Interviewer: A tryptophan on a strand marks this site on a VOC family protein from Pseudomonadota. The binder is a nanobody, numbered sequentially along its chain.

The target is: MDKNNIGDMAWLDLTVDDAESVRDFYQQVIGWKSDSVSMGDYEDFVMLSPKGGDAQAGICHARGGNAELPPVWLPYFLVADIDQAVSAVEQNGGAMVTDIKSMGSDRYVIVKDPAGAHCALYYKG

The starting nanobody is: QLQLVESGGGLVQAGGSMRLSCAASRGIHKYAMGWHRQAPGKQRELVAKIDDDGPNYADSVKGRFTISRDNTKNTVYLQMNSLKVEDTAVYYCAADLIFYGATRWGQGTQVTVSS

Computed backbone of the complex, before any changes:
Amino acid sequence: MDKNNIGDMAWLDLTVDDAESVRDFYQQVIGWKSDSVSMGDYEDFVMLSPKGGDAQAGICHARGGNAELPPVWLPYFLVADIDQAVSAVEQNGGAMVTDIKSMGSDRYVIVKDPAGAHCALYYKG
Amino acid sequence: QLQLVESGGGLVQAGGSMRLSCAASRGIHKYAMGWHRQAPGKQRELVAKIDDDGPNYADSVKGRFTISRDNTKNTVYLQMNSLKVEDTAVYYCAADLIFYGATRWGQGTQVTVSS
């Protein structure tokens, strides 16, 4: 797939045990606003810029498919081929933090670079 | 929560044109936006969508319909040209927040194409 936005940082997400308290932290510190996203019996949050209400990041609970995610801010970078990207991570001194995960036809994985910094690699299916 | 309000529907003769608008209650820049339609007795179907990869269309409307968005006005448009009776449906605006898998829907606007 040849998409114009491969290599872009497409999203920023944080997964934590208590997303309400962390949402409140960033609202107080940065002035973000929030909107809820229903996950059934709990809610995750989309954080919004204070002026225009543009979505800036997600703050999510470490539950369900997110239970194993580390509590660090994760930039999501778009890749053309998730399997090739994972191979390149391993060949270039990085490591997988999670297995490859699916969201519908999309696939993603959390990795560490050689410095130990975390990010997500995201394939749009 | 993000709210979507459609407008611009109504009655139009076959061969005519119509523009639908979808006003969002806040910024839509990070959302994949789309138009769906539901004719009587049929399932809701995707008509057009627009995300970072650009617009995409159902085969039945290619060359006749154009989706666009103005992020500064939080508005998505569907320009419908060369309308046919089979385009008669309720048209719904949809917003998908990337990475959450949840769709927000508007209330719908009726488009009726008369022969």

How do they meet?

Designer: That tryptophan, the target's Trp11, touches the binder's CDR1 and CDR3 loops, while the target's Asp35 and Lys124 form salt bridges with CDR1 and CDR2, respectively. All structures and outcomes here are computed predictions, and real binding may differ.

Interviewer: The start is our baseline. Its CDR1 Arg26 pairs with target Asp35 and rests against Leu48. Is Arg26Trp a stronger binder or a weaker one?

Designer: A weaker one, by prediction. No reliable pose emerges, but tryptophan has no charge to sustain the salt bridge, which probably matters.

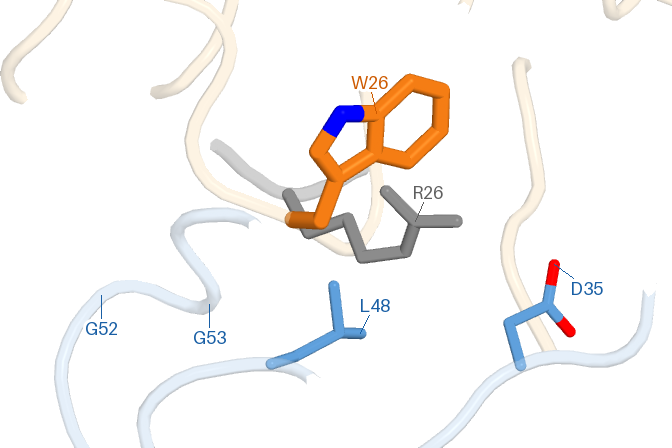
Arg26Trp near target Asp35 and Leu48, with the old side chain gray, the new one orange and target residues blue. Only one of the repeated predictions is pictured each time, with dashes for its possible hydrogen bonds; some don't hold up in repeat predictions, and the text doesn't count them.

Interviewer: Lys30 in CDR1 lies against target Trp11 and Ala55. Does binding get worse or better with Lys30Phe?

Designer: Worse, the prediction says. The candidate's placement is uncertain, though a rigid ring may fit poorly where a flexible chain lay.

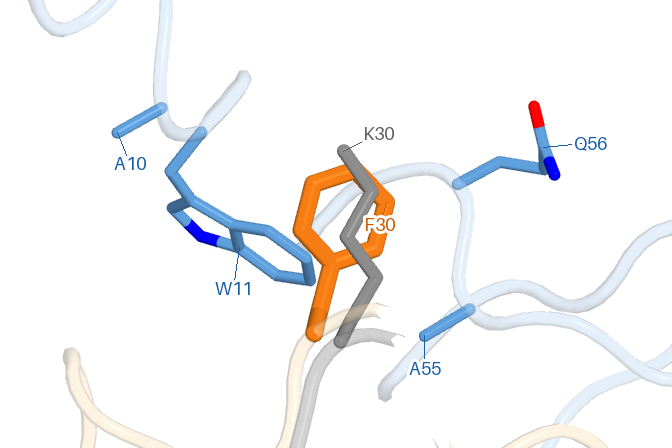
Lys30Phe beside target Trp11 and Ala55.

Interviewer: Does Lys30Trp, replacing the same lysine beside target Trp11, reduce the hold?

Designer: Yes, the predicted hold is reduced, again without a dependable structure. Bulk or the loss of lysine's amine could be responsible.

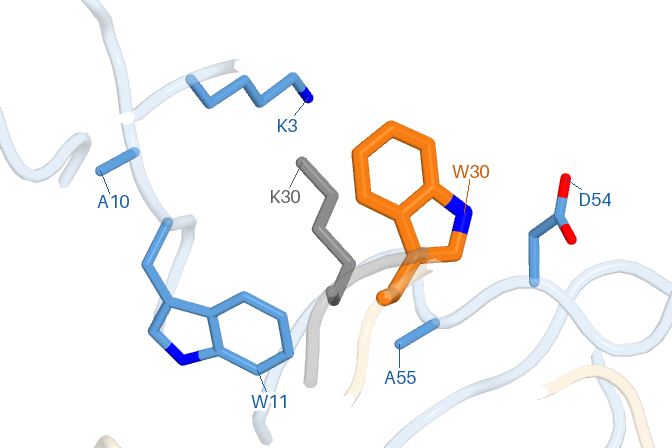
Lys30Trp with target Ala10, Trp11 and Ala55.

Interviewer: CDR3's Phe99 touches target Ala10, Trp11, Tyr76 and Tyr122. Could Phe99Tyr cost some grip?

Designer: No, the modelled grip tightens, and this becomes the baseline. The ring trades target Tyr76 for Leu78. Binder Arg26 gains target Gly53, and binder Tyr100 gains target Phe45 and Gly58, although binder Asp53 loses its hydrogen bond to target Asn5. The hydroxyl may help by reseating the loops.

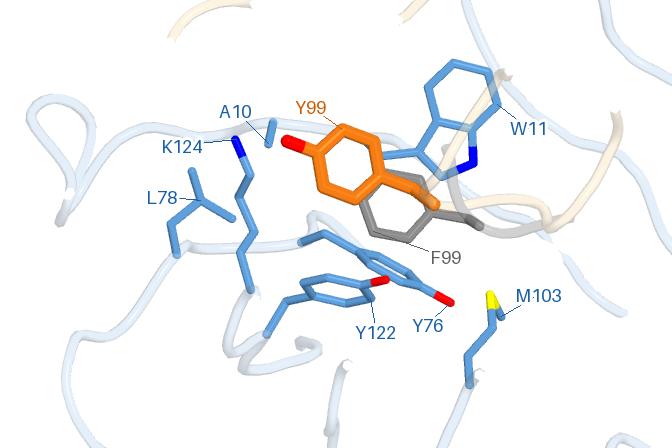
Phe99Tyr among target Trp11, Tyr76, Leu78 and Tyr122.

Interviewer: Next door, binder Ile98 only grazes target Met103, Tyr122 and Lys124. Does Ile98Phe tend to improve or spoil binding?

Designer: It is expected to spoil it. The ring reaches target Ala10, Trp11 and Tyr122, so the contacts alone don't explain the setback.

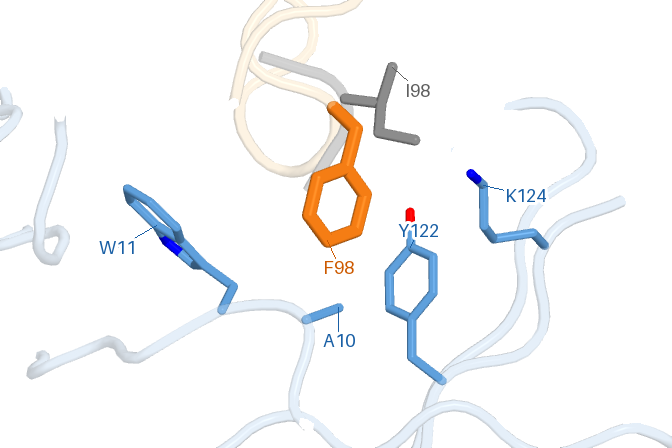
Ile98Phe near target Ala10, Trp11 and Tyr122.

Interviewer: The baseline's Tyr99 sits against target Ala10, Trp11, Leu78 and Tyr122. Give me a call on Tyr99Asn: keep, cut or indifferent?

Designer: Cut; predicted binding worsens. Asparagine hydrogen-bonds to target Asp13 and Tyr76 but leaves Ala10 and Trp11, and binder Asp53 loses its salt bridge to target Lys124. Polar bonds apparently cannot replace a ring in this aromatic patch.

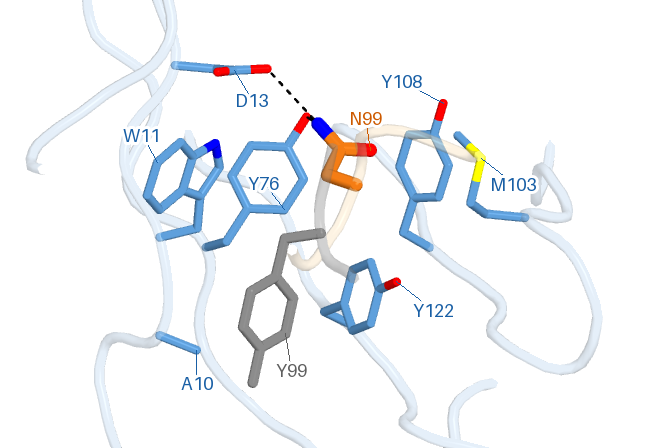
Tyr99Asn among target Trp11, Asp13, Tyr76 and Tyr122.

Interviewer: Arg104, in the binder's framework, hydrogen-bonds to the backbone of target Ser36. Is Arg104Tyr a stronger binder than the baseline, or a weaker one?

Designer: Neither; it is predicted to bind about equally well, so arginine stays. Tyrosine merely brushes target Asp35 and Val46, while binder Gln1 picks up the bond to target Ser36, perhaps compensating.

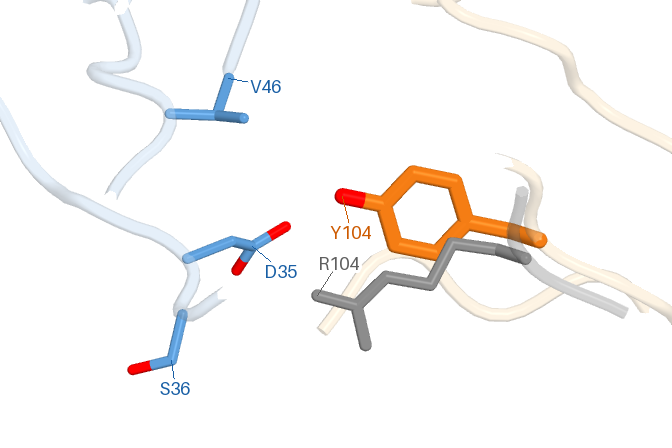
Arg104Tyr with target Asp35, Ser36 and Val46.

Interviewer: CDR3's Gly101 hardly reaches target Met103. Can you tell me whether binding gets worse or better with Gly101Ser?

Designer: Most likely neither, as modelled, and glycine stays. Serine settles against that methionine, while binder Tyr100 gains a hydrogen bond to target Asp13 and loses packing against Phe45. These changes may cancel.

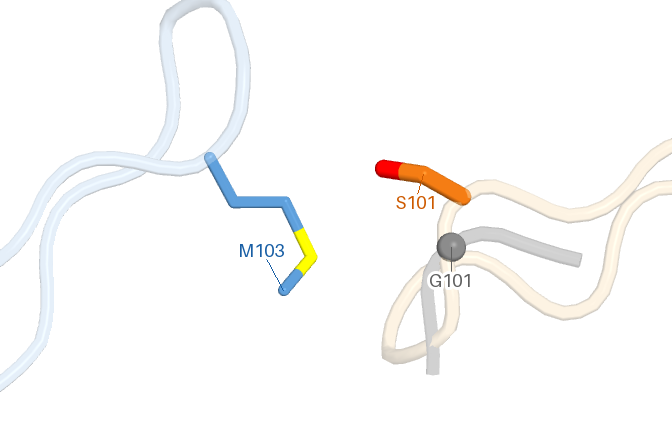
Gly101Ser beside target Met103.

Interviewer: CDR3's Leu97 nestles against target Trp11 and Val46. Does Leu97Gly reduce the hold?

Designer: Yes, the computed hold is greatly reduced, with no trustworthy pose. Glycine removes the hydrophobic side chain and may also make the loop floppier.

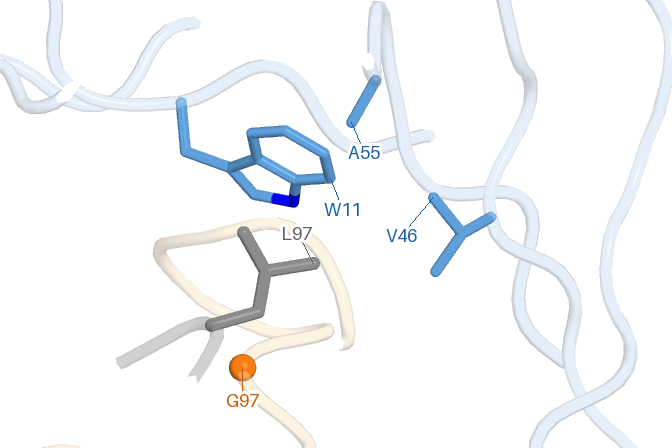
Leu97Gly near target Trp11 and Val46.

Interviewer: Binder Arg26 now touches target Gly53 as well as Asp35 and Leu48. Could Arg26Phe cost some grip?

Designer: Yes, the predicted grip loosens sharply. The geometry is unresolved, but like tryptophan, phenylalanine cannot form the salt bridge, a likely reason for the loss.

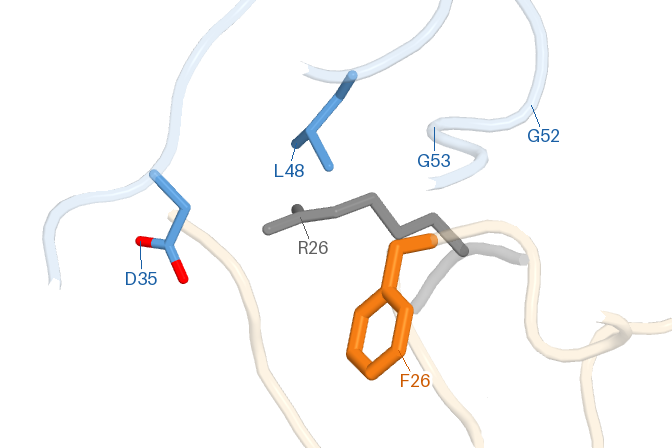
Arg26Phe with target Asp35, Leu48 and Gly53.

Interviewer: CDR2's Asp53 forms a salt bridge with target Lys124. Does Asp53Thr improve or spoil binding?

Designer: It tends to spoil it, in the prediction. Threonine still touches the lysine, and binder Asp52 takes over the bridge, but that seemingly fails to make up for the lost charge.

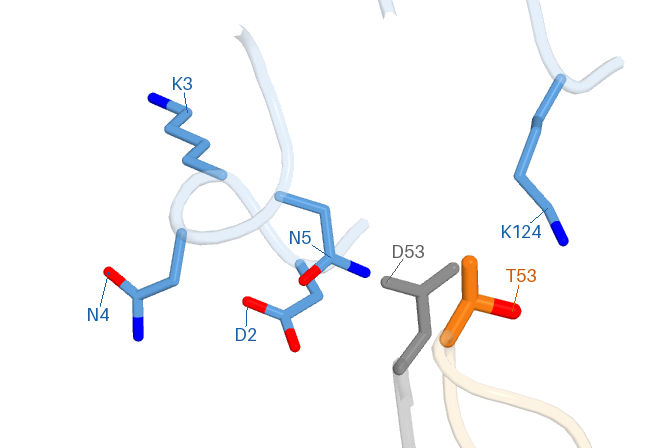
Asp53Thr near target Lys3, Asn5 and Lys124.

Interviewer: Arg26Lys puts a different positive residue opposite target Asp35, arginine's salt-bridge partner. Keep, cut or indifferent?

Designer: Cut; expected binding worsens, and the pose is unsettled. Charge alone seems insufficient, so arginine's reach and broad hydrogen-bonding tip probably count.

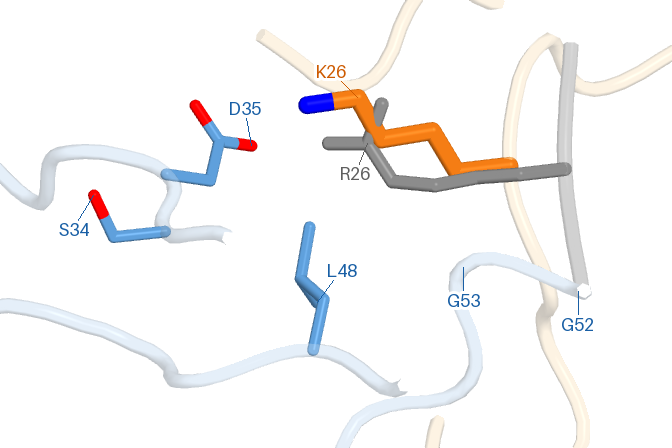
Arg26Lys beside target Asp35 and Leu48.

Interviewer: CDR1's His29 leans on target Asp54. Is the His29Leu candidate stronger or weaker?

Designer: Stronger, by prediction, and it becomes the baseline. Leucine keeps that contact, the backbone of binder Ile28 hydrogen-bonds to the same aspartate, and binder Lys30 gains packing against target Trp11. The benefit may lie in how the loop sits.

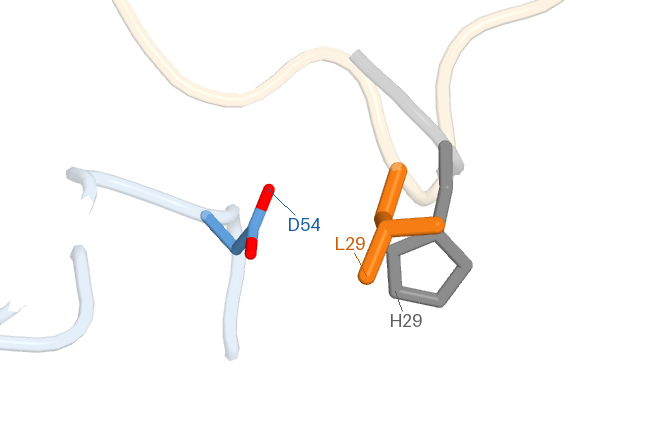
His29Leu beside target Asp54.

Interviewer: Here binder Lys30 touches target Trp11 and Ala55 and hydrogen-bonds to the backbone of Ala10. Does binding get worse or better with Lys30Trp on this baseline?

Designer: Far worse, as computed, with no clear placement. A bulky ring probably cannot reproduce lysine's slim fit and polar tip.

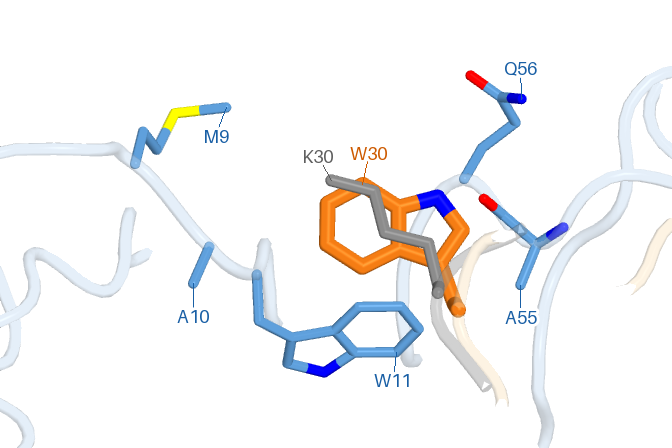
Lys30Trp among target Ala10, Trp11 and Ala55.

Interviewer: Binder Arg26 keeps its contacts with target Asp35 and Leu48 and now also hydrogen-bonds to the backbone of Gly53. Does Arg26Phe reduce the hold here?

Designer: Yes, the predicted hold drops greatly. The ring only skims target Gly52 and Gly53, the salt bridge disappears, and binder Ile28 and Leu29 lose target Asp54. Arginine may help position the whole loop.

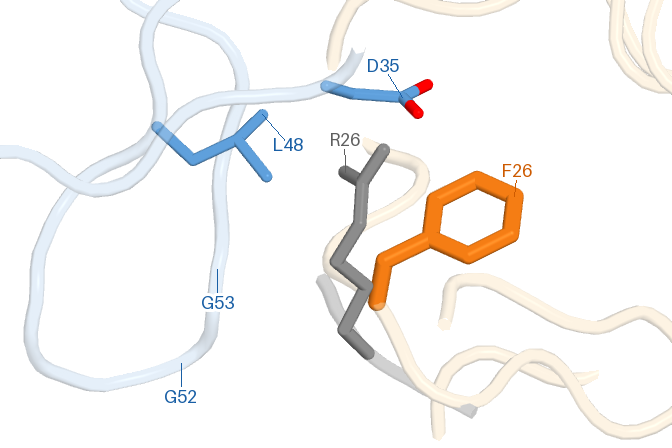
Arg26Phe near target Asp35, Gly52 and Gly53.

Interviewer: CDR3's Tyr100 lies against target Val37, Phe45, Val46, Gly58 and Cys60, with hydrogen bonds to Asp13 and the backbones of Phe45 and Ile59. Could Tyr100Met cost some grip?

Designer: No, the modelled grip tightens greatly, and the swap is kept. Methionine gives up those bonds and touches target Trp11, Val37, Phe45, Val46 and Gly58, while binder Tyr99 gains target Tyr76. A flexible nonpolar chain probably suits this hydrophobic patch better.

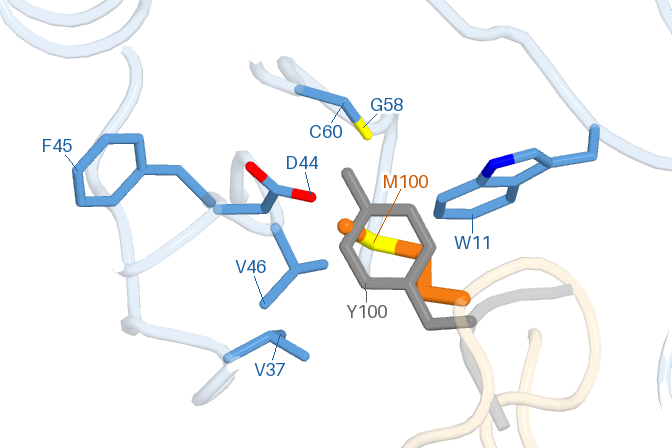
Tyr100Met among target Trp11, Val37, Phe45 and Val46.

Interviewer: Which candidate is best overall?

Designer: His29Leu+Phe99Tyr+Tyr100Met, predicted to bind far better than the start, with a confidently modelled interface.

Its sequence is: QLQLVESGGGLVQAGGSMRLSCAASRGILKYAMGWHRQAPGKQRELVAKIDDDGPNYADSVKGRFTISRDNTKNTVYLQMNSLKVEDTAVYYCAADLIYMGATRWGQGTQVTVSS

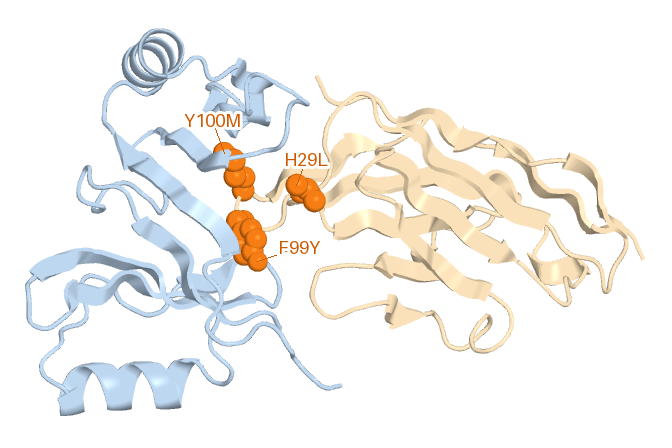
The final complex, with the target pale blue, the binder pale orange and side chains that differ from the start as orange spheres.

Interviewer: What does this target want from a binder?

Designer: The predictions favor hydrophobic packing around target Trp11 and Val46, supplied by leucine at binder position 97, an aromatic ring at 99, preferably tyrosine, and methionine at 100. They also favor binder Arg26 facing target Asp35, binder Asp53 facing target Lys124, and leucine and lysine at binder positions 29 and 30. Binder positions 101 and 104 tolerate the swaps tried. The predictions argue against aromatic rings at binder positions 26, 30 and 98, lysine at 26, and stripping away the packing at 97 or 99.